# Substitutions in an antibody Fv against a Chloroflexota PPC domain-containing protein

Target, the PPC domain-containing protein (possibly one domain of it): MREQIIYHLFGPNDLLIDTIQKIAFDNKIKKAVVLSFIGSAKKVSLSNLKDSKDKPEKSQISLEGTFEIISMTGHIIPVTGNKIRVHMHITLAKEDGSVFGGHLDEAILYTGGYLFLKVLEEF

Starting Fv, numbered sequentially along each chain: VH: EVQLVESGPGLVKPSETLSLTCTVSRFSFKNVIYTWIRQPPGKGLEWIGGIYGPLFIFYSSWAKSRVTISVDTSKNQFSLKLSSVTAADTAVYYCARLNWDRDRGDRRIDLWGQGTLVTVSS VL: DIQMTQSPSSLSASVGDRVTITCQSIKSSPDLYIGWYQQKPGKAPKLLIYEDSTLQSGVPSRFSGSGSGTDFTLTISSLQPEDFATYYCAGFYRYRRLATFGQGTKVEIK

A model of the two together, with the target as the first chain:
């Protein structure tokens, strides 16, 4: 990798988060920010904050169908033990234009996708 | 306390399909993968595959062609089907819960069923 | 997939001995998480160590895990009578939702 920006082309049936984790491993990334992701998904798992009485809790939402990935924002940051965290939020649209989104657990891509990732040098 | 219990026939004829069900006392998909592991008599543990949420199924390389894992959330159950069995498929079959907390980097198999022996007799 | 090689396949030891079991990942990425499991005859495996070196709640402190990259070690600092069992390492891959086991190490009474 010679540049601060990594481009990656996802194929059909690729796992979105697991692939980003592999990109980070292969390129020794400790910090990064998503500049752009455009693609499509067919299976998506989200974890969204739900109405909490005592403590923050999350509900899992499972979506199956054909979705445009309108946006994905997120980052890669270091965590304890010389490990990293890949943290992404996503916005999706169905064919009728209805929109869903949230904290992305994982997605299986439909036609694929285009990722531009800005690597931040660790200081 | 969460418990996992395997059920199914203990004897299967060669070339037929092995079919097992795991009943989970309190079913949850949050940060967990429900998984199948087997152990042939006198041999080591072999991971078969698992399910993360109702839509995401993962298999070991050898399992892809012969194994189907499924879930019935209304019954708190997930299931294993292994097709075209031979004597080599004789094993104790365990269902297990694999914690997969991405935010905490926490990966472990924290609950095991008791195991059920399945014999493939020729 | 992940390939895990344990060594030795068996060992004999006395109560009070320091026991070391190794697990090596062949062609593996350094992005593995290792767990260690104890199994006694007729029982399901029991978790000892996860995330390479974190001791599971309720597991005695004589058990410790160490290592990084491709080489990982389970150590029992002072073997007790209840520790005679078979031990398995398990590898967890960050970018795949897969686990795999080593072939096991049987710890027997000398």
């Amino acid at each position: 990798m010679r540049e601060q920006i990594i481009y990656h082309l996802f194929g059909p049936n690729d796992l979105l988060i697991d692939t980003i984790q592999k990109i980070a491993f292969d390129n020794k990334i400790k910090k990064a920010v998503v500049l752009s992701f455009i693609g499509s998904a067919k299976k998506v798992s989200l974890s969204n904050l739900k109405d909490s009485k005592d403590k923050p809790e999350k509900s899992q939402i499972s979506l199956e169908g054909t979705f445009e990935i309108i946006s994905m924002t997120g980052h890669i940051i270091p965590v304890t033990g010389n490990k990293i965290r890949v943290h992404m939020h996503i916005t999706l649209a169905k064919e009728d234009g209805s929109v869903f989104g949230g904290h992305l657990d994982e997605a299986i891509l439909y036609t694929g996708g285009y990722l531009f990732l800005k690597v931040l040098e660790e200081f | 306390e969460v418990q996992l219990v395997e059920s199914g026939p203990g004897l299967v004829k060669p070339s037929e399909t092995l079919s097992l069900t795991c009943t989970v006392s309190r079913f949850s998909f949050k940060n967990v993968i429900y998984t199948w592991i087997r152990q042939p008599p006198g041999k080591g543990l072999e991971w078969i595959g698992g399910i993360y949420g109702p839509l995401f199924i993962f298999y070991s390389s050898w399992a892809k062609s012969r194994v189907t894992i499924s879930v019935d959330t209304s019954k708190n159950q997930f299931s294993l089907k292994l097709s075209s069995v031979t004597a080599a498929d004789t094993a104790v079959y365990y269902c297990a819960r694999l914690n997969w907390d991405r935010d905490r980097g926490d990966r472990r198999i924290d609950l095991w069923g008791q195991g059920t022996l399945v014999t493939v007799s020729s | 997939d992940i390939q895990m090689t344990q060594s030795p396949s068996s060992l004999s030891a006395s109560v009070g001995d320091r026991v070391t079991i190794t697990c090596q990942s062949i062609k593996s990425s350094p992005d593995l998480y290792i767990g260690w499991y104890q199994q006694k005859p007729g029982k399901a495996p029991k978790l000892l160590i996860y995330e390479d070196s974190t001791l599971q709640s309720g597991v005695p402190s004589r058990f410790s895990g160490s290592g990084s990259g491709t080489d990982f070690t389970l150590t029992i600092s002072s073997l007790q009578p209840e520790d005679f069992a078979t031990y398995y390492c398990a590898g967890f891959y960050r970018y795949r939702r897969l686990a795999t086991f080593g072939q096991g190490t049987k710890v027997e009474i000398k």

All structures and binding outcomes here are computed predictions, with no affinity measurements behind them.

## Heavy-chain Asp103Ser and light-chain Tyr95Met

This pair is predicted to diminish binding. In the starting template, heavy-chain Asp103 in CDR-H3 forms a salt bridge with target Arg85, while light-chain Tyr95 in CDR-L3 lies against Asp18, Gln21 and Lys22 of a target helix. The design gives up both a charge and a ring, and cannot be placed reliably on the target.

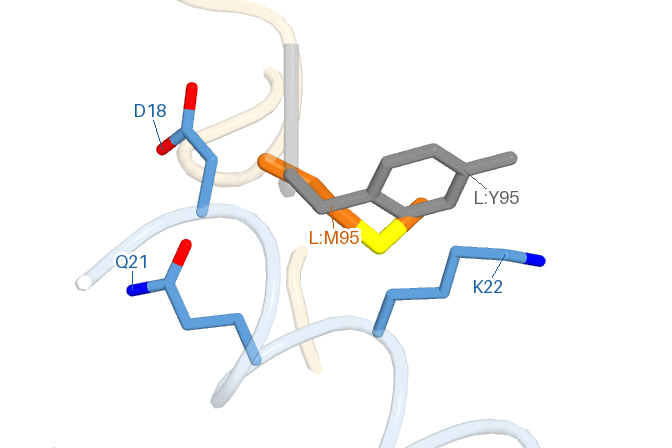
Light-chain Tyr95Met beside target Asp18, Gln21 and Lys22, with the old side chain gray, the new one orange and target residues blue. Dashes in these pictures mark polar contacts in a single prediction; only those that persist from model to model count as bonds in the text.

## Heavy-chain Leu55Lys

Leu55Lys is predicted to diminish binding. The CDR-H2 leucine rests on target strand residues Lys43, Ser62 and Glu64; with lysine, no dependable pose emerges. Repulsion from Lys43 may outweigh any attraction to Glu64.

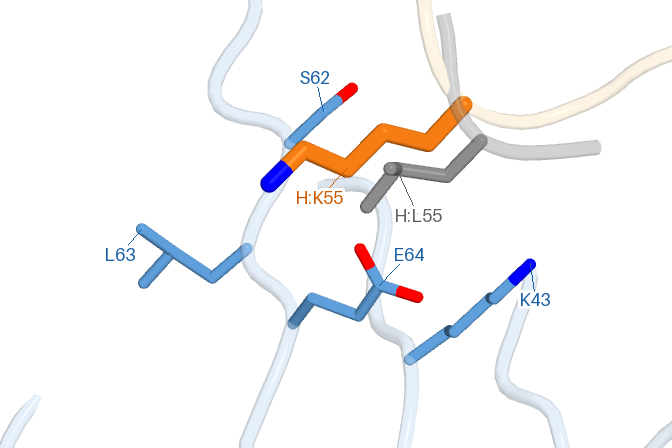
Heavy-chain Leu55Lys with target Lys43, Ser62, Leu63 and Glu64.

## Heavy-chain Asp103Asn and light-chain Tyr95Leu

Together these are expected to diminish binding, and the pose is uncertain. Asparagine keeps aspartate's shape without the charge that pairs with target Arg85, and leucine offers the helix no flat ring. Either loss could be responsible.

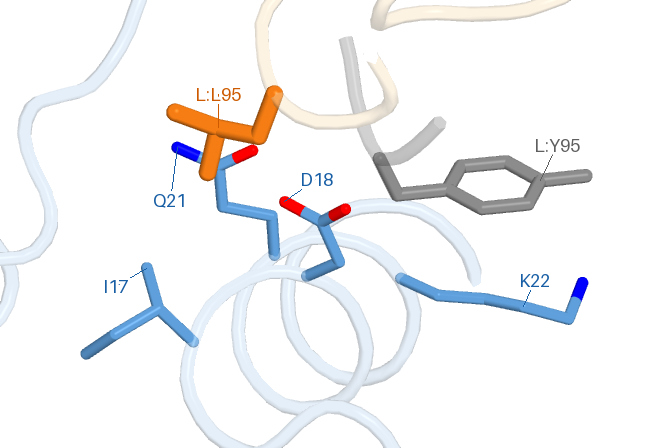
Light-chain Tyr95Leu, overlaid on the template's pose, near target Ile17, Asp18, Gln21 and Lys22.

## Heavy-chain Phe29Leu and light-chain Pro30Lys

These CDR1 substitutions leave predicted binding essentially unchanged. Heavy-chain residue 29 only grazes target Gln60 in either form, and the light-chain lysine meets target Phe25 as proline does. The starting design remains the template.

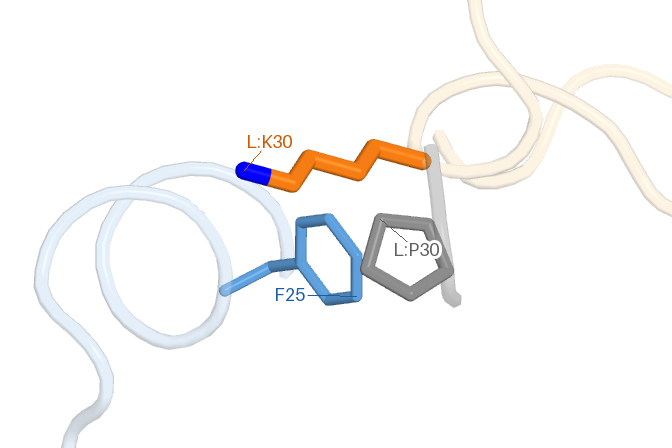
Light-chain Pro30Lys next to target Phe25.

## Light-chain Glu51Phe

Placing phenylalanine at this CDR-L2 position is predicted to diminish binding. The glutamate forms a salt bridge with target Lys83, which a neutral ring cannot replace, and the modelled complex becomes unreliable.

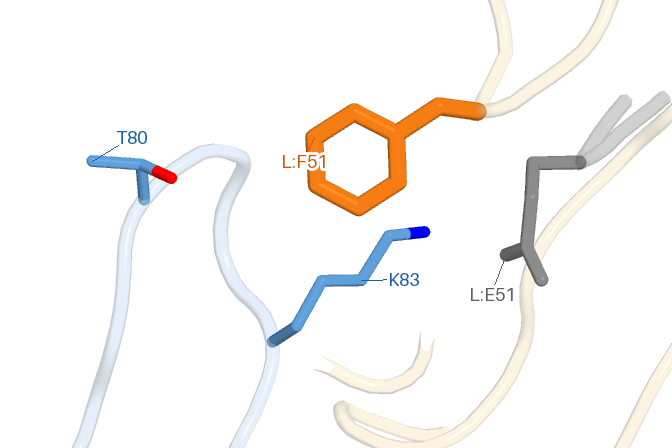
Light-chain Glu51Phe with target Thr80 and Lys83.

## Light-chain Tyr95Phe

Removing this one hydroxyl is predicted to boost binding greatly. The ring keeps target Gln21 and Lys22 but exchanges Asp18 for Phe25, suggesting that a nonpolar ring settles better against the helix's aromatic patch. Elsewhere, heavy-chain Phe58 gains contact with target Leu15, and heavy-chain Arg102 replaces light-chain Arg97 as the partner of target Glu106. This design becomes the template.

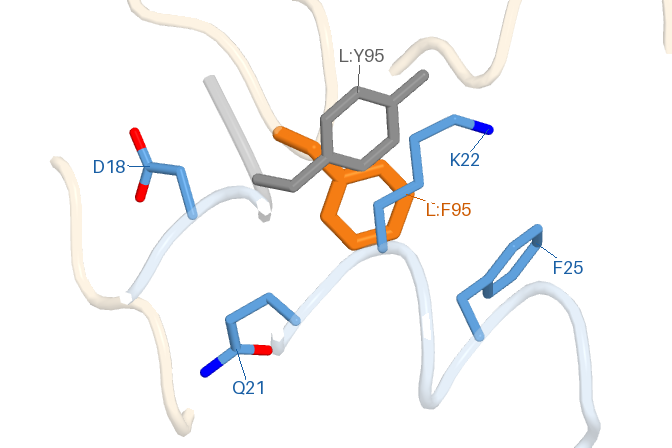
Light-chain Tyr95Phe among target Asp18, Gln21, Lys22 and Phe25.

## Heavy-chain Tyr52His, Phe58Gln and Asp103Asn, with light-chain Phe95Leu

The combination is predicted to diminish binding sharply. In the template, heavy-chain Tyr52, Phe58 and Asp103 touch target Glu106, Leu15 and Arg85 respectively, and light-chain Phe95 covers the helix. With three large rings and a charge replaced at once, no convincing pose survives, and the cost cannot be apportioned.

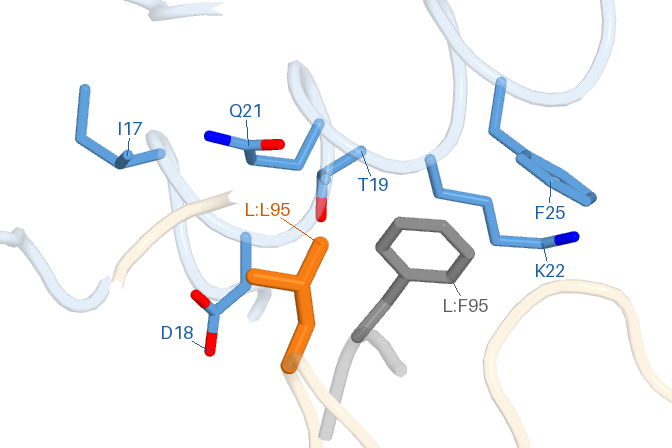
Light-chain Phe95Leu, superposed on the template's pose, with target Ile17, Asp18, Thr19, Gln21, Lys22 and Phe25.

## Heavy-chain Leu55His and Gly105Trp

The prediction for this pair is diminished binding. Histidine retains leucine's contacts, reaches target Leu63, and adds hydrogen bonds to Glu64 and, through the backbone, Lys43. Tryptophan in CDR-H3 leans on target Lys83 and Ile84, where glycine scarcely brushes Lys83. These gains do not explain the result, and the template stays.

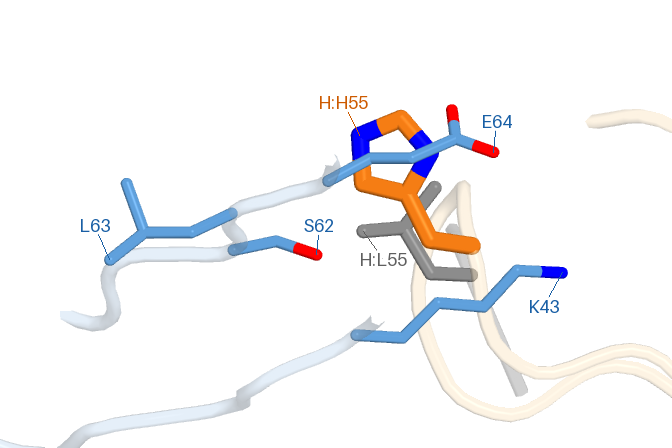
Heavy-chain Leu55His against target Lys43, Ser62, Leu63 and Glu64.

## Heavy-chain Gly53Phe, Pro54Asp, Leu55Ile and Arg104Gly

This set is predicted to boost binding. Phenylalanine spans target Ser45, Gln60 and Asp105, where glycine has no lasting contact. Aspartate turns proline's glancing contact with target Ser62 into a hydrogen bond, and isoleucine adds target Leu63 and a backbone hydrogen bond to Lys43.

In CDR-H3, glycine preserves arginine's backbone hydrogen bond to target Lys83, whose salt bridge passes from light-chain Glu51 to heavy-chain Asp101. Heavy-chain Arg102 loses salt bridges to target Asp18 and Glu106 but gains a backbone hydrogen bond to Gln21. Broader coverage of the strands may help, though no substitution is isolated. All four enter the template.

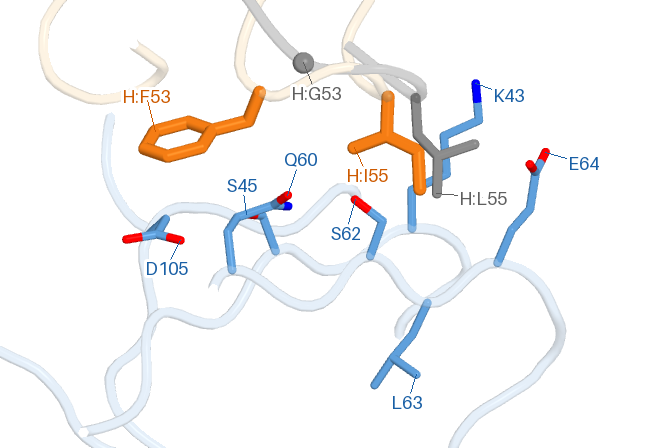
Heavy-chain Leu55Ile and Gly53Phe with target Lys43, Ser45, Gln60, Ser62, Leu63, Glu64 and Asp105.

## Heavy-chain Phe53Met and Ile55Leu, with light-chain Phe95Leu and Arg97His

These substitutions are predicted to diminish binding. On the heavy chain, methionine keeps target Asp105 and makes a backbone hydrogen bond to Gln60 but loses Ser45, while leucine trades target Leu63 for Val44. On the light chain, leucine leaves target Gln21, Lys22 and Phe25 for Leu15 and Asp18, and histidine forfeits arginine's salt bridge to Asp18. A looser hold on the helix plausibly contributes.

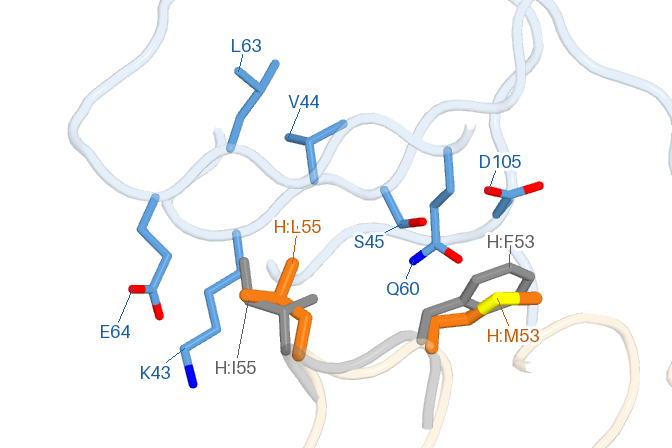
Heavy-chain Ile55Leu and Phe53Met with target Lys43, Val44, Ser45, Gln60, Leu63, Glu64 and Asp105.

## Heavy-chain Asp106Ala

Asp106Ala alone is predicted to diminish binding. The aspartate pairs with target Lys83, whereas alanine makes no persistent contact. Heavy-chain Arg102 also loses its hydrogen bond to the backbone of target Asp105, and heavy-chain Asp103 its packing against target Arg85, so the salt bridge may help position CDR-H3.

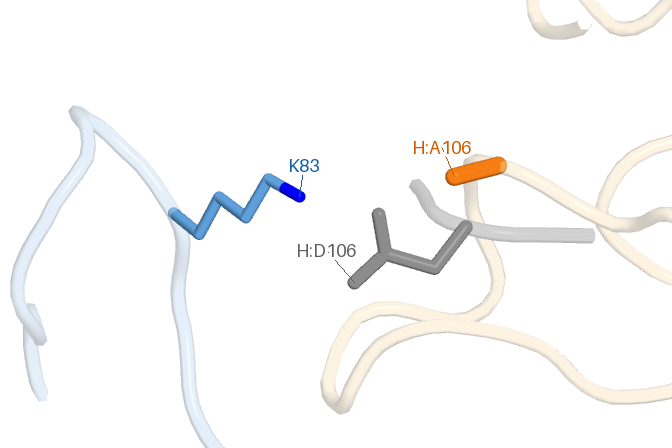
Heavy-chain Asp106Ala beside target Lys83.

## Heavy-chain Phe53Gly, Phe56Tyr, Asp101Ser and Gly104Phe

This design is predicted to diminish binding severely and has no trustworthy pose. It removes the ring over target Ser45, Gln60 and Asp105, and adds a hydroxyl to the one nestled among target Lys43, Val44, Ser45, Glu106, Ala107 and Ile108. Beside target Lys83, it deletes a salt-bridging acid and enlarges a backbone-bonded glycine. Any of these could matter.

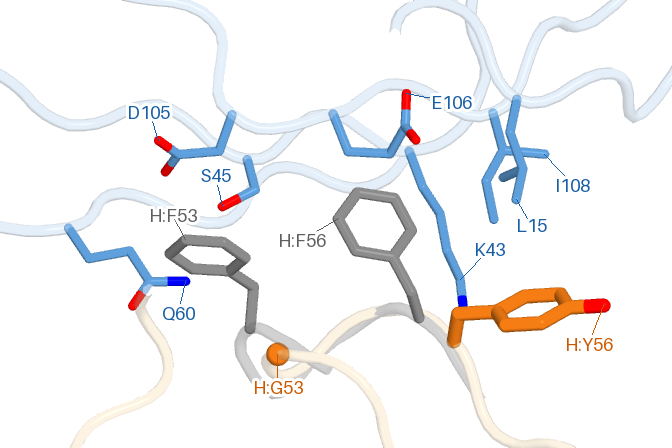
Heavy-chain Phe56Tyr and Phe53Gly with target Leu15, Lys43, Ser45, Gln60, Asp105, Glu106 and Ile108.

## Heavy-chain Asp54Ser, Asn99His and Asp106Pro, with light-chain Arg97Pro

Diminished binding is predicted for this group. Serine keeps the hydrogen bond to target Ser62, and heavy-chain residue 99 has no stable target contact in either form. The prolines remove salt bridges to target Lys83 and Asp18, although heavy-chain Arg107 takes over the latter. Lys83 also loses heavy-chain Asp101 and sits near the like charge of heavy-chain Arg102, a probable penalty.

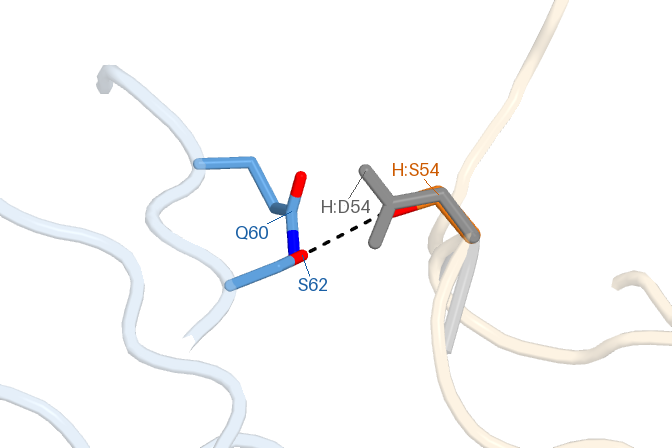
Heavy-chain Asp54Ser near target Gln60 and Ser62.

## Heavy-chain Phe53Trp and Asp54Lys

The two are predicted to boost binding. Tryptophan meets the same target Ser45, Gln60 and Asp105 as phenylalanine, perhaps covering them more fully. Lysine exchanges aspartate's hydrogen bond to target Ser62 for packing and a hydrogen bond with Gln60, which heavy-chain Phe29 releases. Their separate shares are unknown, and both join the template.

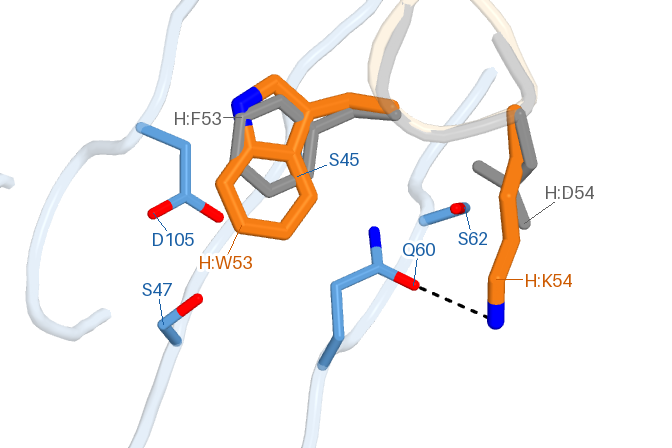
Heavy-chain Phe53Trp and Asp54Lys with target Ser45, Ser47, Gln60, Ser62 and Asp105.

## Heavy-chain Trp53Ser, Phe56Gly and Phe58Trp, with light-chain Phe95Tyr

These are predicted to diminish binding markedly, leaving the pose unresolved. CDR-H2 loses two rings from the target strands and carries a bulkier one at the site facing target Leu15. The light chain regains the hydroxyl disfavored at the helix. Several contacts probably suffer together.

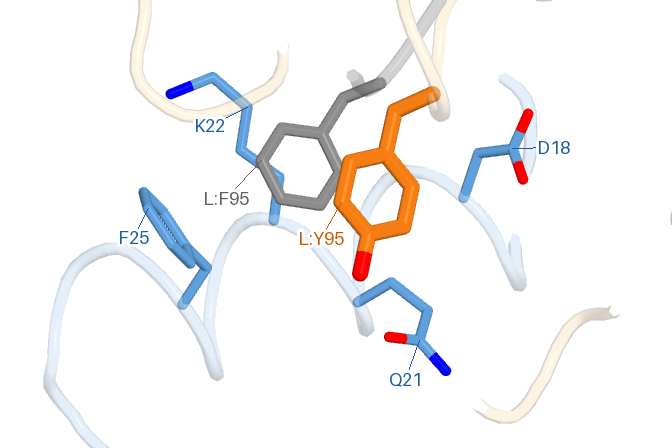
Light-chain Phe95Tyr, laid onto the template's pose, with target Asp18, Gln21, Lys22 and Phe25.

## The resulting design and the target's preferences

The best design carries heavy-chain Gly53Trp, Pro54Lys, Leu55Ile and Arg104Gly with light-chain Tyr95Phe. Its interface is confidently modelled, and its predicted binding far exceeds that of the starting Fv.

Final sequence: VH: EVQLVESGPGLVKPSETLSLTCTVSRFSFKNVIYTWIRQPPGKGLEWIGGIYWKIFIFYSSWAKSRVTISVDTSKNQFSLKLSSVTAADTAVYYCARLNWDRDGGDRRIDLWGQGTLVTVSS VL: DIQMTQSPSSLSASVGDRVTITCQSIKSSPDLYIGWYQQKPGKAPKLLIYEDSTLQSGVPSRFSGSGSGTDFTLTISSLQPEDFATYYCAGFYRFRRLATFGQGTKVEIK

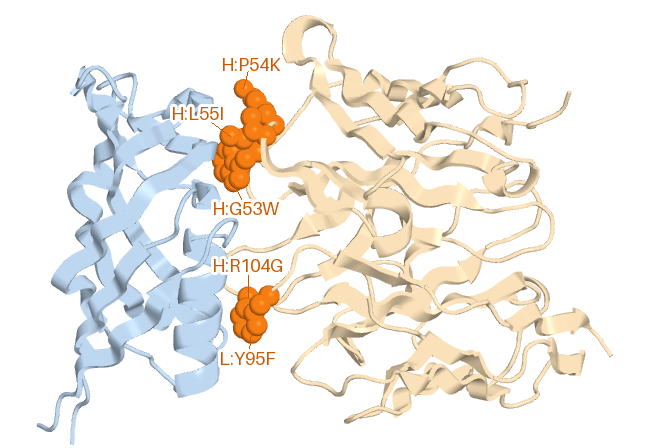
The whole final complex, with the target pale blue, the binder pale orange and side chains that differ from the start as orange spheres.

At the target helix, the predictions favor phenylalanine at light-chain 95 against Gln21, Lys22 and Phe25, the clearest single gain. Light-chain Arg97 pairs with target Asp18 alongside it.

Across the target strands, they favor a largely nonpolar CDR-H2, with a large aromatic at heavy-chain 53, an aliphatic residue at 55 and phenylalanine at 56, plus Phe58 against target Leu15. Heavy-chain 54 accommodates a hydrogen-bonding side chain. Most of these preferences rest on combined substitutions.

Target Lys83 and Arg85 appear to want acidic partners, supplied in the final interface by heavy-chain Asp101 and Asp103, while heavy-chain Arg102 hydrogen-bonds to the target backbone. Single substitutions also support keeping heavy-chain Asp106 and, at least in the starting design, light-chain Glu51.

The predictions argue against lysine at heavy-chain 55, tyrosine at light-chain 95, stripping acids from around target Lys83, and shrinking several interface rings at once.